Designing a minibinder against a bacterial DUF4258 protein

The target is a bacterial DUF4258 domain-containing protein: MQIIWRKHVQIRMMERMISREAILTTLRQGEIINEYPDDTPCPSRLLLHWVNGQPLHVVAATCQETTVIITAYYPDPAMWDSDFRRKRK

The starting design is a 67-residue minibinder: GKKLNFTKEELKKLFKSKPFRKFLRKNYGMSKKRADDLFDAFYPGRSAEELNREFSDILIDYLEALQ

Predicted structure:
């Protein structure tokens, strides 16, 4: 599997202190909590994984053997339910 | 480059607008659902300056496409 790290994502990872390893672990072991089937050229997904007790959200698209990391962030607990799978009403 | 100066209200209107949504779809492959989720993930917890920086690549590309 090839991984493409867009420049925007790399800059935000440094600002938010999100390691490459945290994102890679999320790709391998994360739970799909949302899907974007209408994204092009390939569908993307929102993944959740817990890194050192903190929730991490990663948006990635997978085309055949290539995965593009679109964005990553630590979700704001004010905006998400306590399991960080669904937005608060 | 130029410094972006959108207010939070301008960003909210922009992200809901049809021209910007078409731009995101054509240039970023970004569906309506993902654009909504992207905006919602950052809007409530950040200042206008932080949002301009977060979306800077997209906003600059959009402004250039208008020329």
């Amino acid at each position: 599997m090839q991984i493409i790290w867009r420049k925007h994502v790399q800059i935000r990872m440094m600002e938010r202190m999100i390691s490459r390893e945290a994102i890679l672990t999320t790709l391998r072991q994360g739970e799909i909590i949302n899907e974007y089937p209408d994204d092009t050229p390939c569908p993307s997904r929102l993944l959740l994984h817990w890194v050192n007790g903190q929730p991490l959200h990663v948006v990635a698209a997978t085309c055949q053997e290539t995965t593009v990391i679109i964005t990553a962030y630590y979700p704001d607990p004010a905006m998400w339910d306590s399991d960080f799978r669904r937005k608060r009403k | 480059g130029k410094k972006l100066n959108f207010t939070k209200e301008e960003l909210k209107k922009l992200f809901k607008s049809k021209p910007f949504r078409k731009f995101l779809r054509k240039n970023y492959g970004m569906s309506k659902k993902r654009a909504d989720d992207l905006f919602d993930a950052f809007y409530p917890g950040r200042s206008a300056e932080e949002l301009n920086r977060e979306f800077s690549d997209i906003l600059i590309d959009y402004l250039e496409a208008l020329q």

The site spans a charged target helix (H8, R12, E15, R16), strands bearing Y36, I70 and Y73, and loops that supply D39, T40, D76, M79 and K87. The binder lays helix 3 and the preceding loop across the strands and loops, while helix 4 faces the charged helix. All structures and binding outcomes here are computed rather than measured.

Each design is built on, and compared with, the best so far: the incumbent. Below, target residues are always labelled as such, and all others belong to the binder.

1. First up is R34M+D40R+R53M. Predicted call: greatly reduces binding. Each original residue makes a salt bridge: R34 with target D39, D40 with target K87, and R53 with target E15. The variant has no reliable pose to inspect, but removing or reversing these charges probably spoils the electrostatic match. The starting design stays.

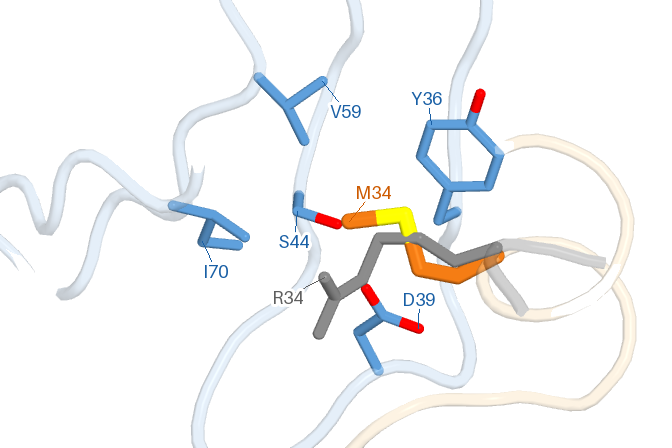
R34M among target Y36, D39, S44, V59 and I70, with the old side chain gray, the new one orange and target residues blue. Throughout, dashed lines are the polar contacts of just the one model drawn; the text follows the consensus of the predictions, so the two can differ.

2. The K32S+R53H+S56D variant is predicted to be better able to bind the target. S56 only grazes target R12, whereas D56 forms a salt bridge with it. H53 trades the salt bridge to target E15 for a hydrogen bond and rests against target R12 and E15. Position 32 makes no lasting contact either way, so the gain plausibly comes from helix 4, though no substitution is isolated. This becomes the incumbent.

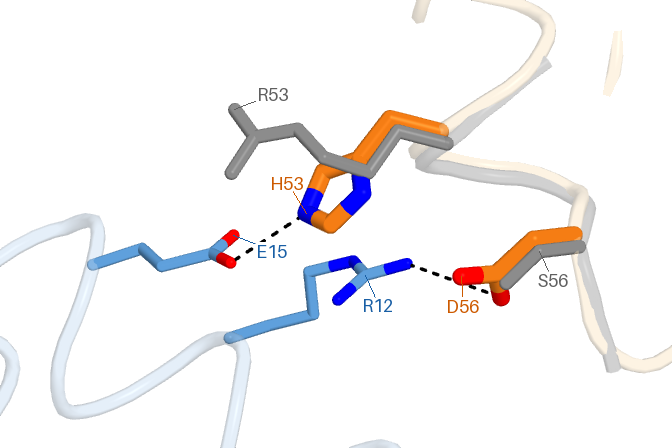
R53H and S56D beside target R12 and E15.

3. Carrying R25P+M30F+E54A, the binder is expected to bind far less well than the incumbent. R25 hydrogen-bonds to the backbone of target D38, M30 brushes target D39, and E54 pairs with target R12 and R16. No dependable pose emerges for the variant. Alanine cannot replace those salt bridges, and proline may also distort helix 2.

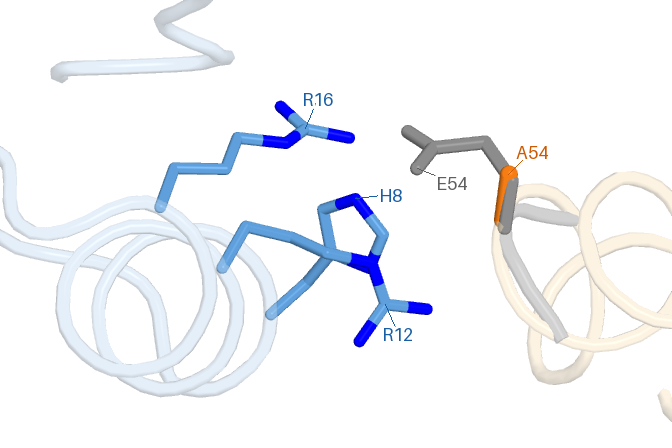
E54A, laid onto the earlier design's pose, near target H8, R12 and R16.

4. Next comes R25E+D40N+E54I. Predicted call: sharply reduces binding. The acids facing target K87, R12 and R16 become neutral, while a new acid appears near target D38. The variant cannot be placed with confidence, so lost attraction and added repulsion are only likely explanations.

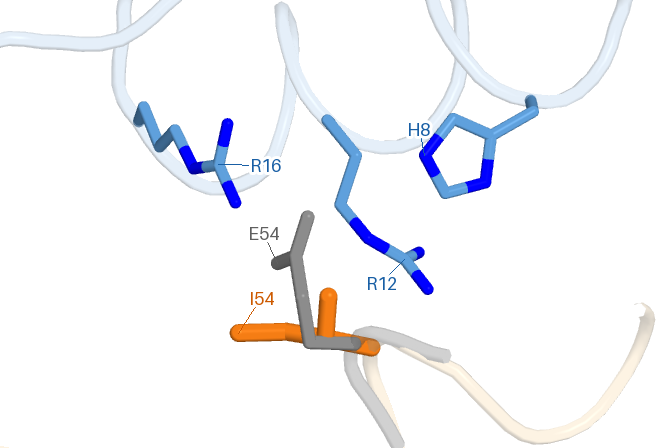
E54I, laid onto the earlier design's pose, near target H8, R12 and R16.

5. The G29H+H53D+D56Y variant is modelled as much less able to bind. In the incumbent, G29 makes a backbone-to-backbone hydrogen bond with target T40, and H53 and D56 engage the charged helix. The new pose is uncertain. Tyrosine gives up the charge that pairs with target R12, aspartate may repel target E15, and histidine may fit the loop less easily than glycine.

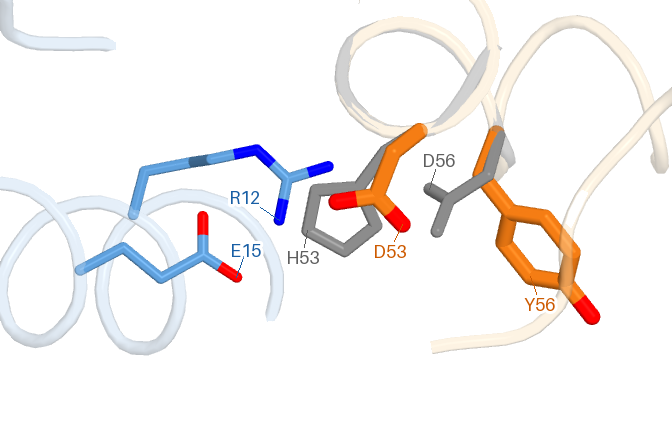
H53D and D56Y, laid onto the earlier design's pose, beside target R12 and E15.

6. Carrying D40E+H53Y, the binder is impaired in predicted binding relative to the incumbent. E40 still lies against target K87 but lacks the salt bridge of the shorter D40. Y53 reproduces histidine's contacts with target R12 and E15. The missing bridge is the visible difference, yet the cost could equally come from accommodating a larger ring at 53.

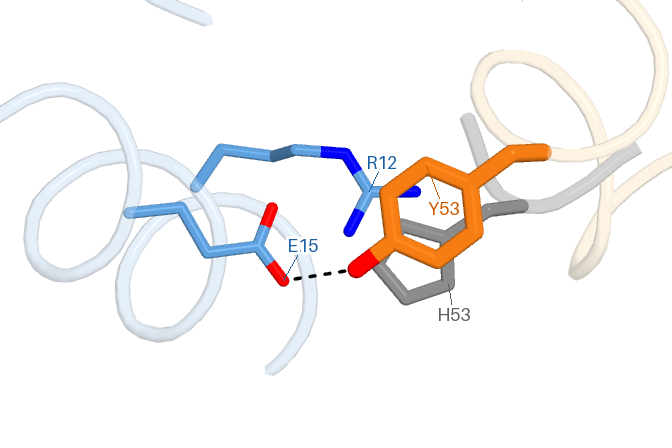
H53Y beside target R12 and E15.

7. We turn to F42W+H53W. Predicted call: greatly reduces binding. Like phenylalanine, W42 sits against target R16 and Y73. W53 keeps its backbone hydrogen bond to target R12, but no longer nestles against that residue or hydrogen-bonds to target E15. Farther off, K33 and D37 lose their hydrogen bonds to target N34, suggesting that the bulky rings shift the binder.

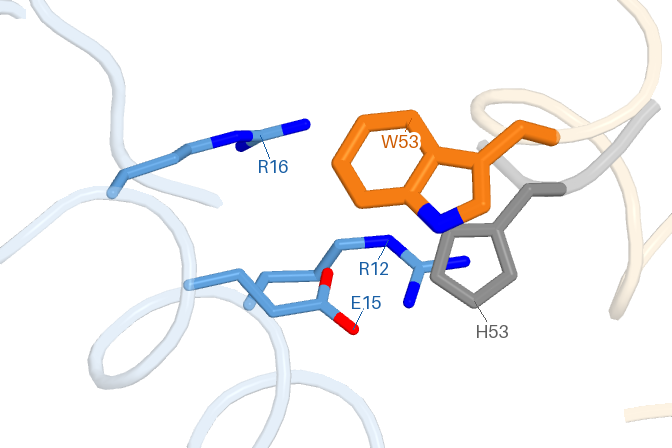
H53W with target R12, E15 and R16.

8. The K8R+P19K variant is computed to be better able to bind. Neither position, in helices 1 and 2 respectively, holds a contact with the target before or after, and E54 loses a backbone hydrogen bond to target R12. The contacts do not explain the gain, although replacing proline might steady helix 2. Both substitutions are carried forward.

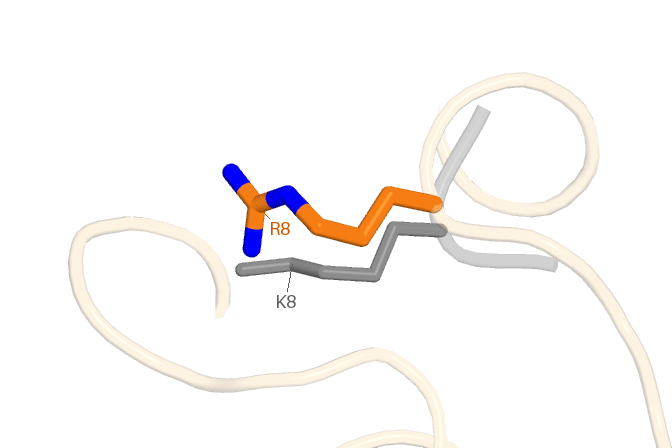
K8R, with no target residue close enough to draw.

9. With A41N+F42I+P44A, the binder is expected to bind less well than the incumbent. A41 simply touches target Y73, while N41 hydrogen-bonds to target Y73 and K87 and reaches target W80. A44 retains proline's contact with target M79. However, I42 loses the packing that phenylalanine provides, and D37 and D40 lose their salt bridges to target K87. These losses appear to outweigh the new hydrogen bonds.

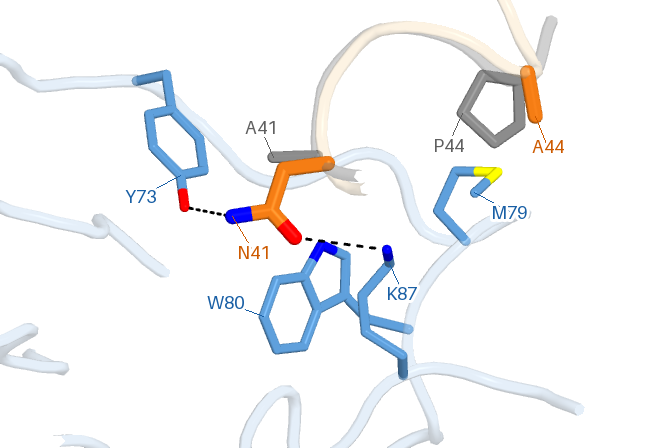
A41N and P44A among target Y73, M79, W80 and K87.

10. Now consider K33A+E54R. Predicted call: severely reduces binding. K33 lies along target Y36 and hydrogen-bonds to target N34 and the backbone of target E35, while E54 pairs with target R16. The variant finds no convincing pose. Alanine probably lacks the reach to stand in for lysine, and R54 would confront the target's arginines with their own charge.

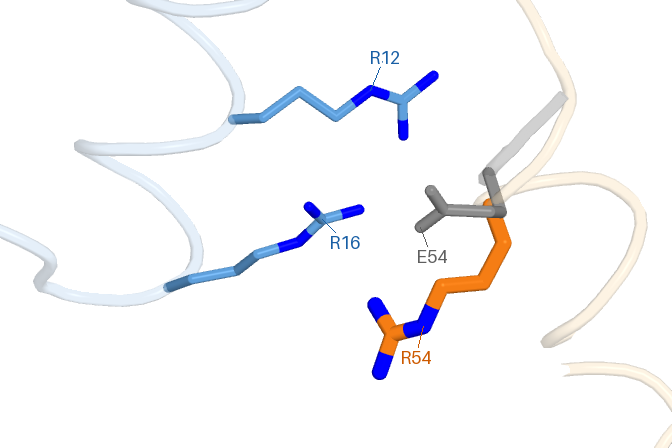
E54R beside target R12 and R16.

11. The K33E+D37S+D40E variant is predicted to be far less able to bind. Positions 33 and 37 stay against target Y36, but their hydrogen bonds to target N34 vanish, as does the one from 33 to the backbone of target E35. Neither S37 nor E40 forms a salt bridge with target K87, and A41 leaves target Y73. Helix 3 seems to lose much of its polar anchoring.

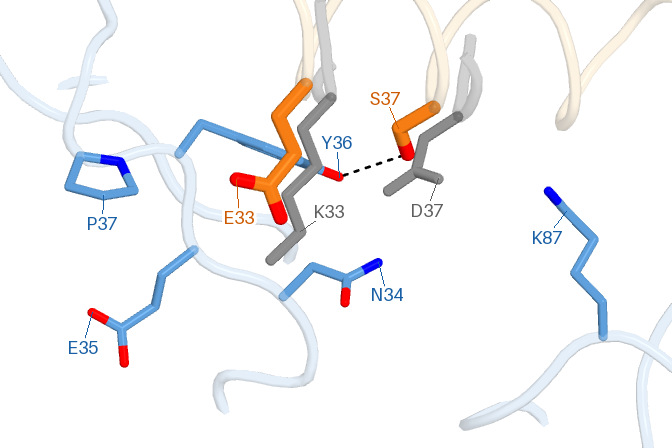
D37S and K33E with target N34, E35, Y36, P37 and K87.

12. Carrying Y28H+D40E+G45S, the binder improves on the incumbent in predicted binding. Where G45 has no stable contact, S45 hydrogen-bonds to target D76 and leans on target M79. Position 28 swaps a glancing touch on target T40 for one on target R6. E40 again touches target K87 without a salt bridge, and K33 and A41 let go of target N34 and Y73, respectively. Serine's new foothold may outweigh those losses, but it is not tested alone. All three substitutions join the incumbent.

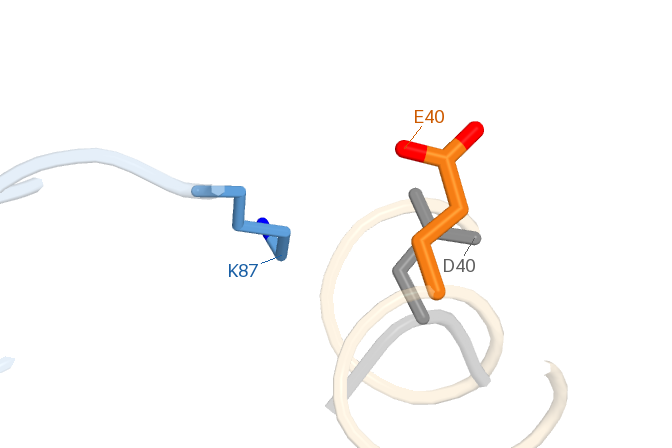
D40E beside target K87.

13. Here we try R25Y+G29K+M30I. Predicted call: greatly reduces binding. Y25 rests on target T40, which R25 by now only skims, and I30 stays as marginal to target D39 as methionine is. K29 also touches target T40, but glycine's backbone hydrogen bond is gone. Glycine can adopt backbone angles that other residues resist, so this loop may depend on it.

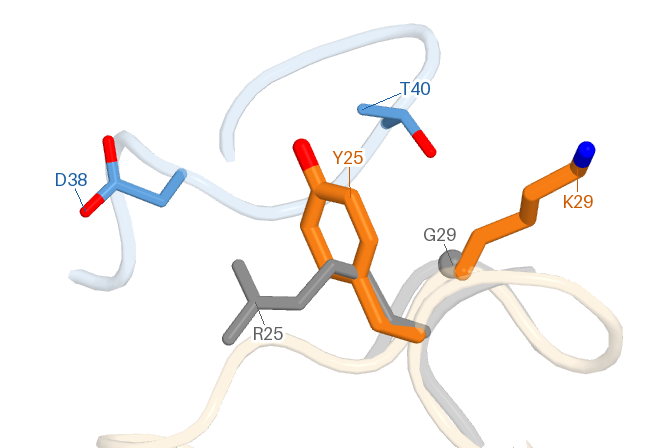
G29K and R25Y near target D38 and T40.

14. The F42L+S45G+H53I variant is modelled as much less able to bind. L42 loses touch with target Y73, and G45 gives up target D76 and M79. I53 still meets target R12, but without histidine's hydrogen bonds to target R12 and E15. K33 regains its bond to target N34, apparently too little to offset losses across several patches.

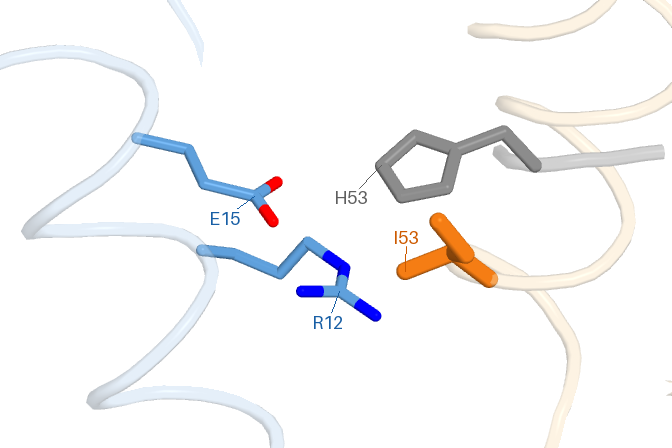
H53I beside target R12 and E15.

15. With R25Y+R34K+P44A, the binder falls far below the incumbent in predicted binding. K34 keeps arginine's packing and its salt bridge to target D39, and adds a hydrogen bond to target S44. Y25 settles on target T40, A44 still touches target M79, and E40 gains a salt bridge to target K87. These contacts do not account for the drop. Arginine's broad, flat tip or proline's rigidity may matter.

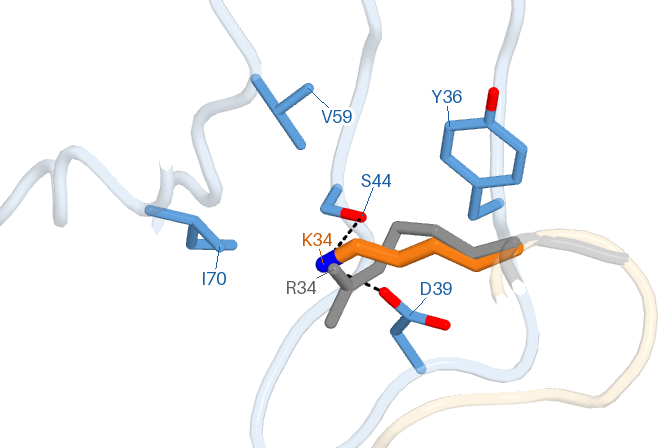
R34K among target Y36, D39, S44, V59 and I70.

16. We look at S31N+R34E+D57K. Predicted call: sharply reduces binding. In the incumbent, S31 hydrogen-bonds to target D39, R34 forms a salt bridge with the same acid, and D57 lies against target H8. There is no trustworthy pose afterward. E34 would probably repel target D39, though the other substitutions may contribute.

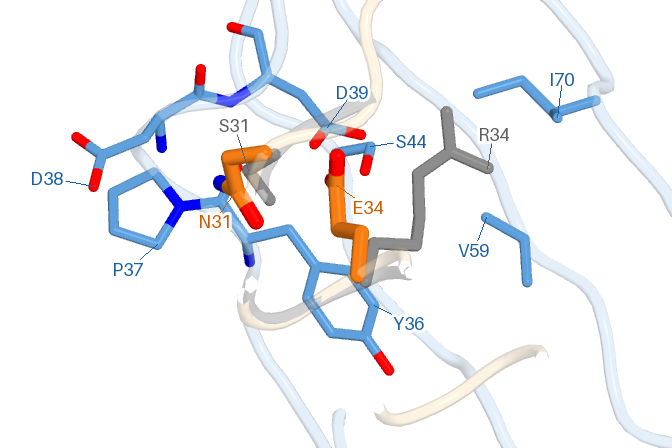
R34E and S31N, laid onto the earlier design's pose, with target Y36, P37, D38, D39, S44, V59 and I70.

17. The R46M+I58E variant is expected to be less able to bind. Neither loop position 46 nor position 58 in helix 4 engages the target consistently, before or after. H53 gains packing against target E15 and E54 a salt bridge to target R12, so the interface offers no clear explanation. Replacing a hydrophobic isoleucine with an acid might unsettle the binder's own fold.

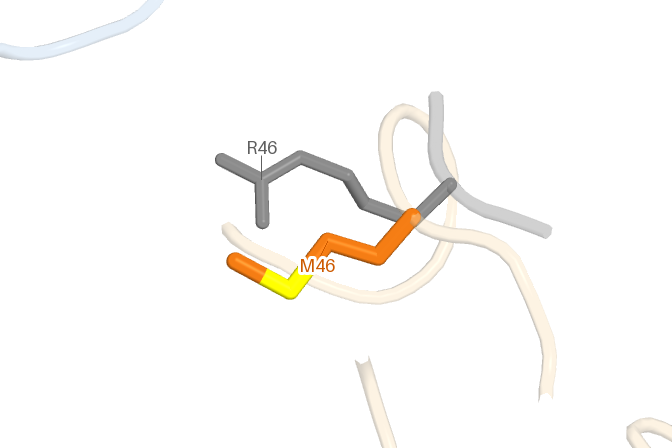
R46M, with no target residue close enough to draw.

18. Carrying H28E+E40F+H53D, the binder is impaired in predicted binding relative to the incumbent. E28 turns a faint contact with target R6 into a salt bridge, and F40 spreads from target K87 onto target M79 and W80. Meanwhile, D53 keeps only its backbone hydrogen bond to target R12, and S45 slips off target M79. Despite further contacts gained by K33, A41 and F42, placing an acid near target E15 may cost too much.

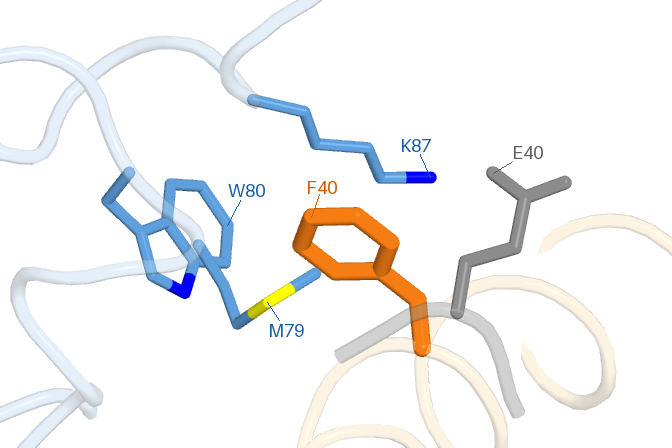
E40F among target M79, W80 and K87.

The best overall is design 12, which carries K8R+P19K+Y28H+K32S+D40E+G45S+R53H+S56D and is predicted to bind far better than the start: GKKLNFTREELKKLFKSKKFRKFLRKNHGMSSKRADDLFEAFYPSRSAEELNHEFDDILIDYLEALQ

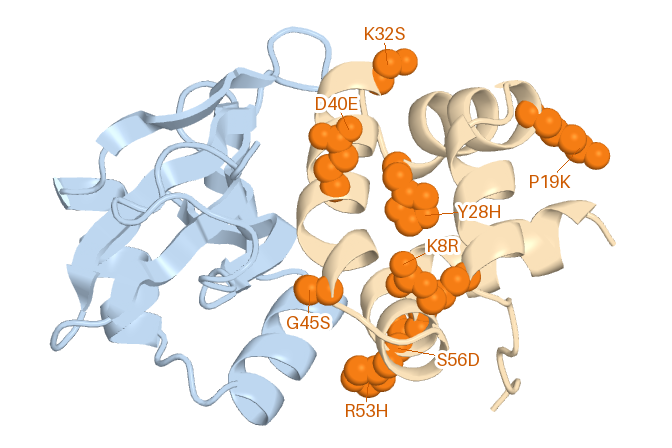
The final complex, with the target pale blue, the binder pale orange and side chains that differ from the start as orange spheres.

What does this target want from a binder? Because substitutions arrive in groups, preferences at single positions are inferences. Along the charged helix, the predictions favor acids at 54 and 56, facing target R16 and R12, with D57 against target H8. At 53 they favor histidine, a compact polar ring that touches target R12 while hydrogen-bonding to target E15.

Around target Y36, D39 and T40, they favor glycine at 29, a small hydrogen-bonding serine at 31, lysine at 33 and arginine at 34. An acid at 37 pairs with target K87, while the salt bridge from 40 appears dispensable. Farther along helix 3, they favor phenylalanine at 42 against target Y73, proline at 44 against target M79, and a small polar side chain at 45 that reaches target D76.

The predictions disfavor designs that remove or reverse the charges at 34 and 54, replace G29, or put aliphatic side chains or larger rings at 42 and 53. They also disfavor those with an acid at 53. Extra contacts alone are a poor guide, since several designs add them and still lose predicted binding.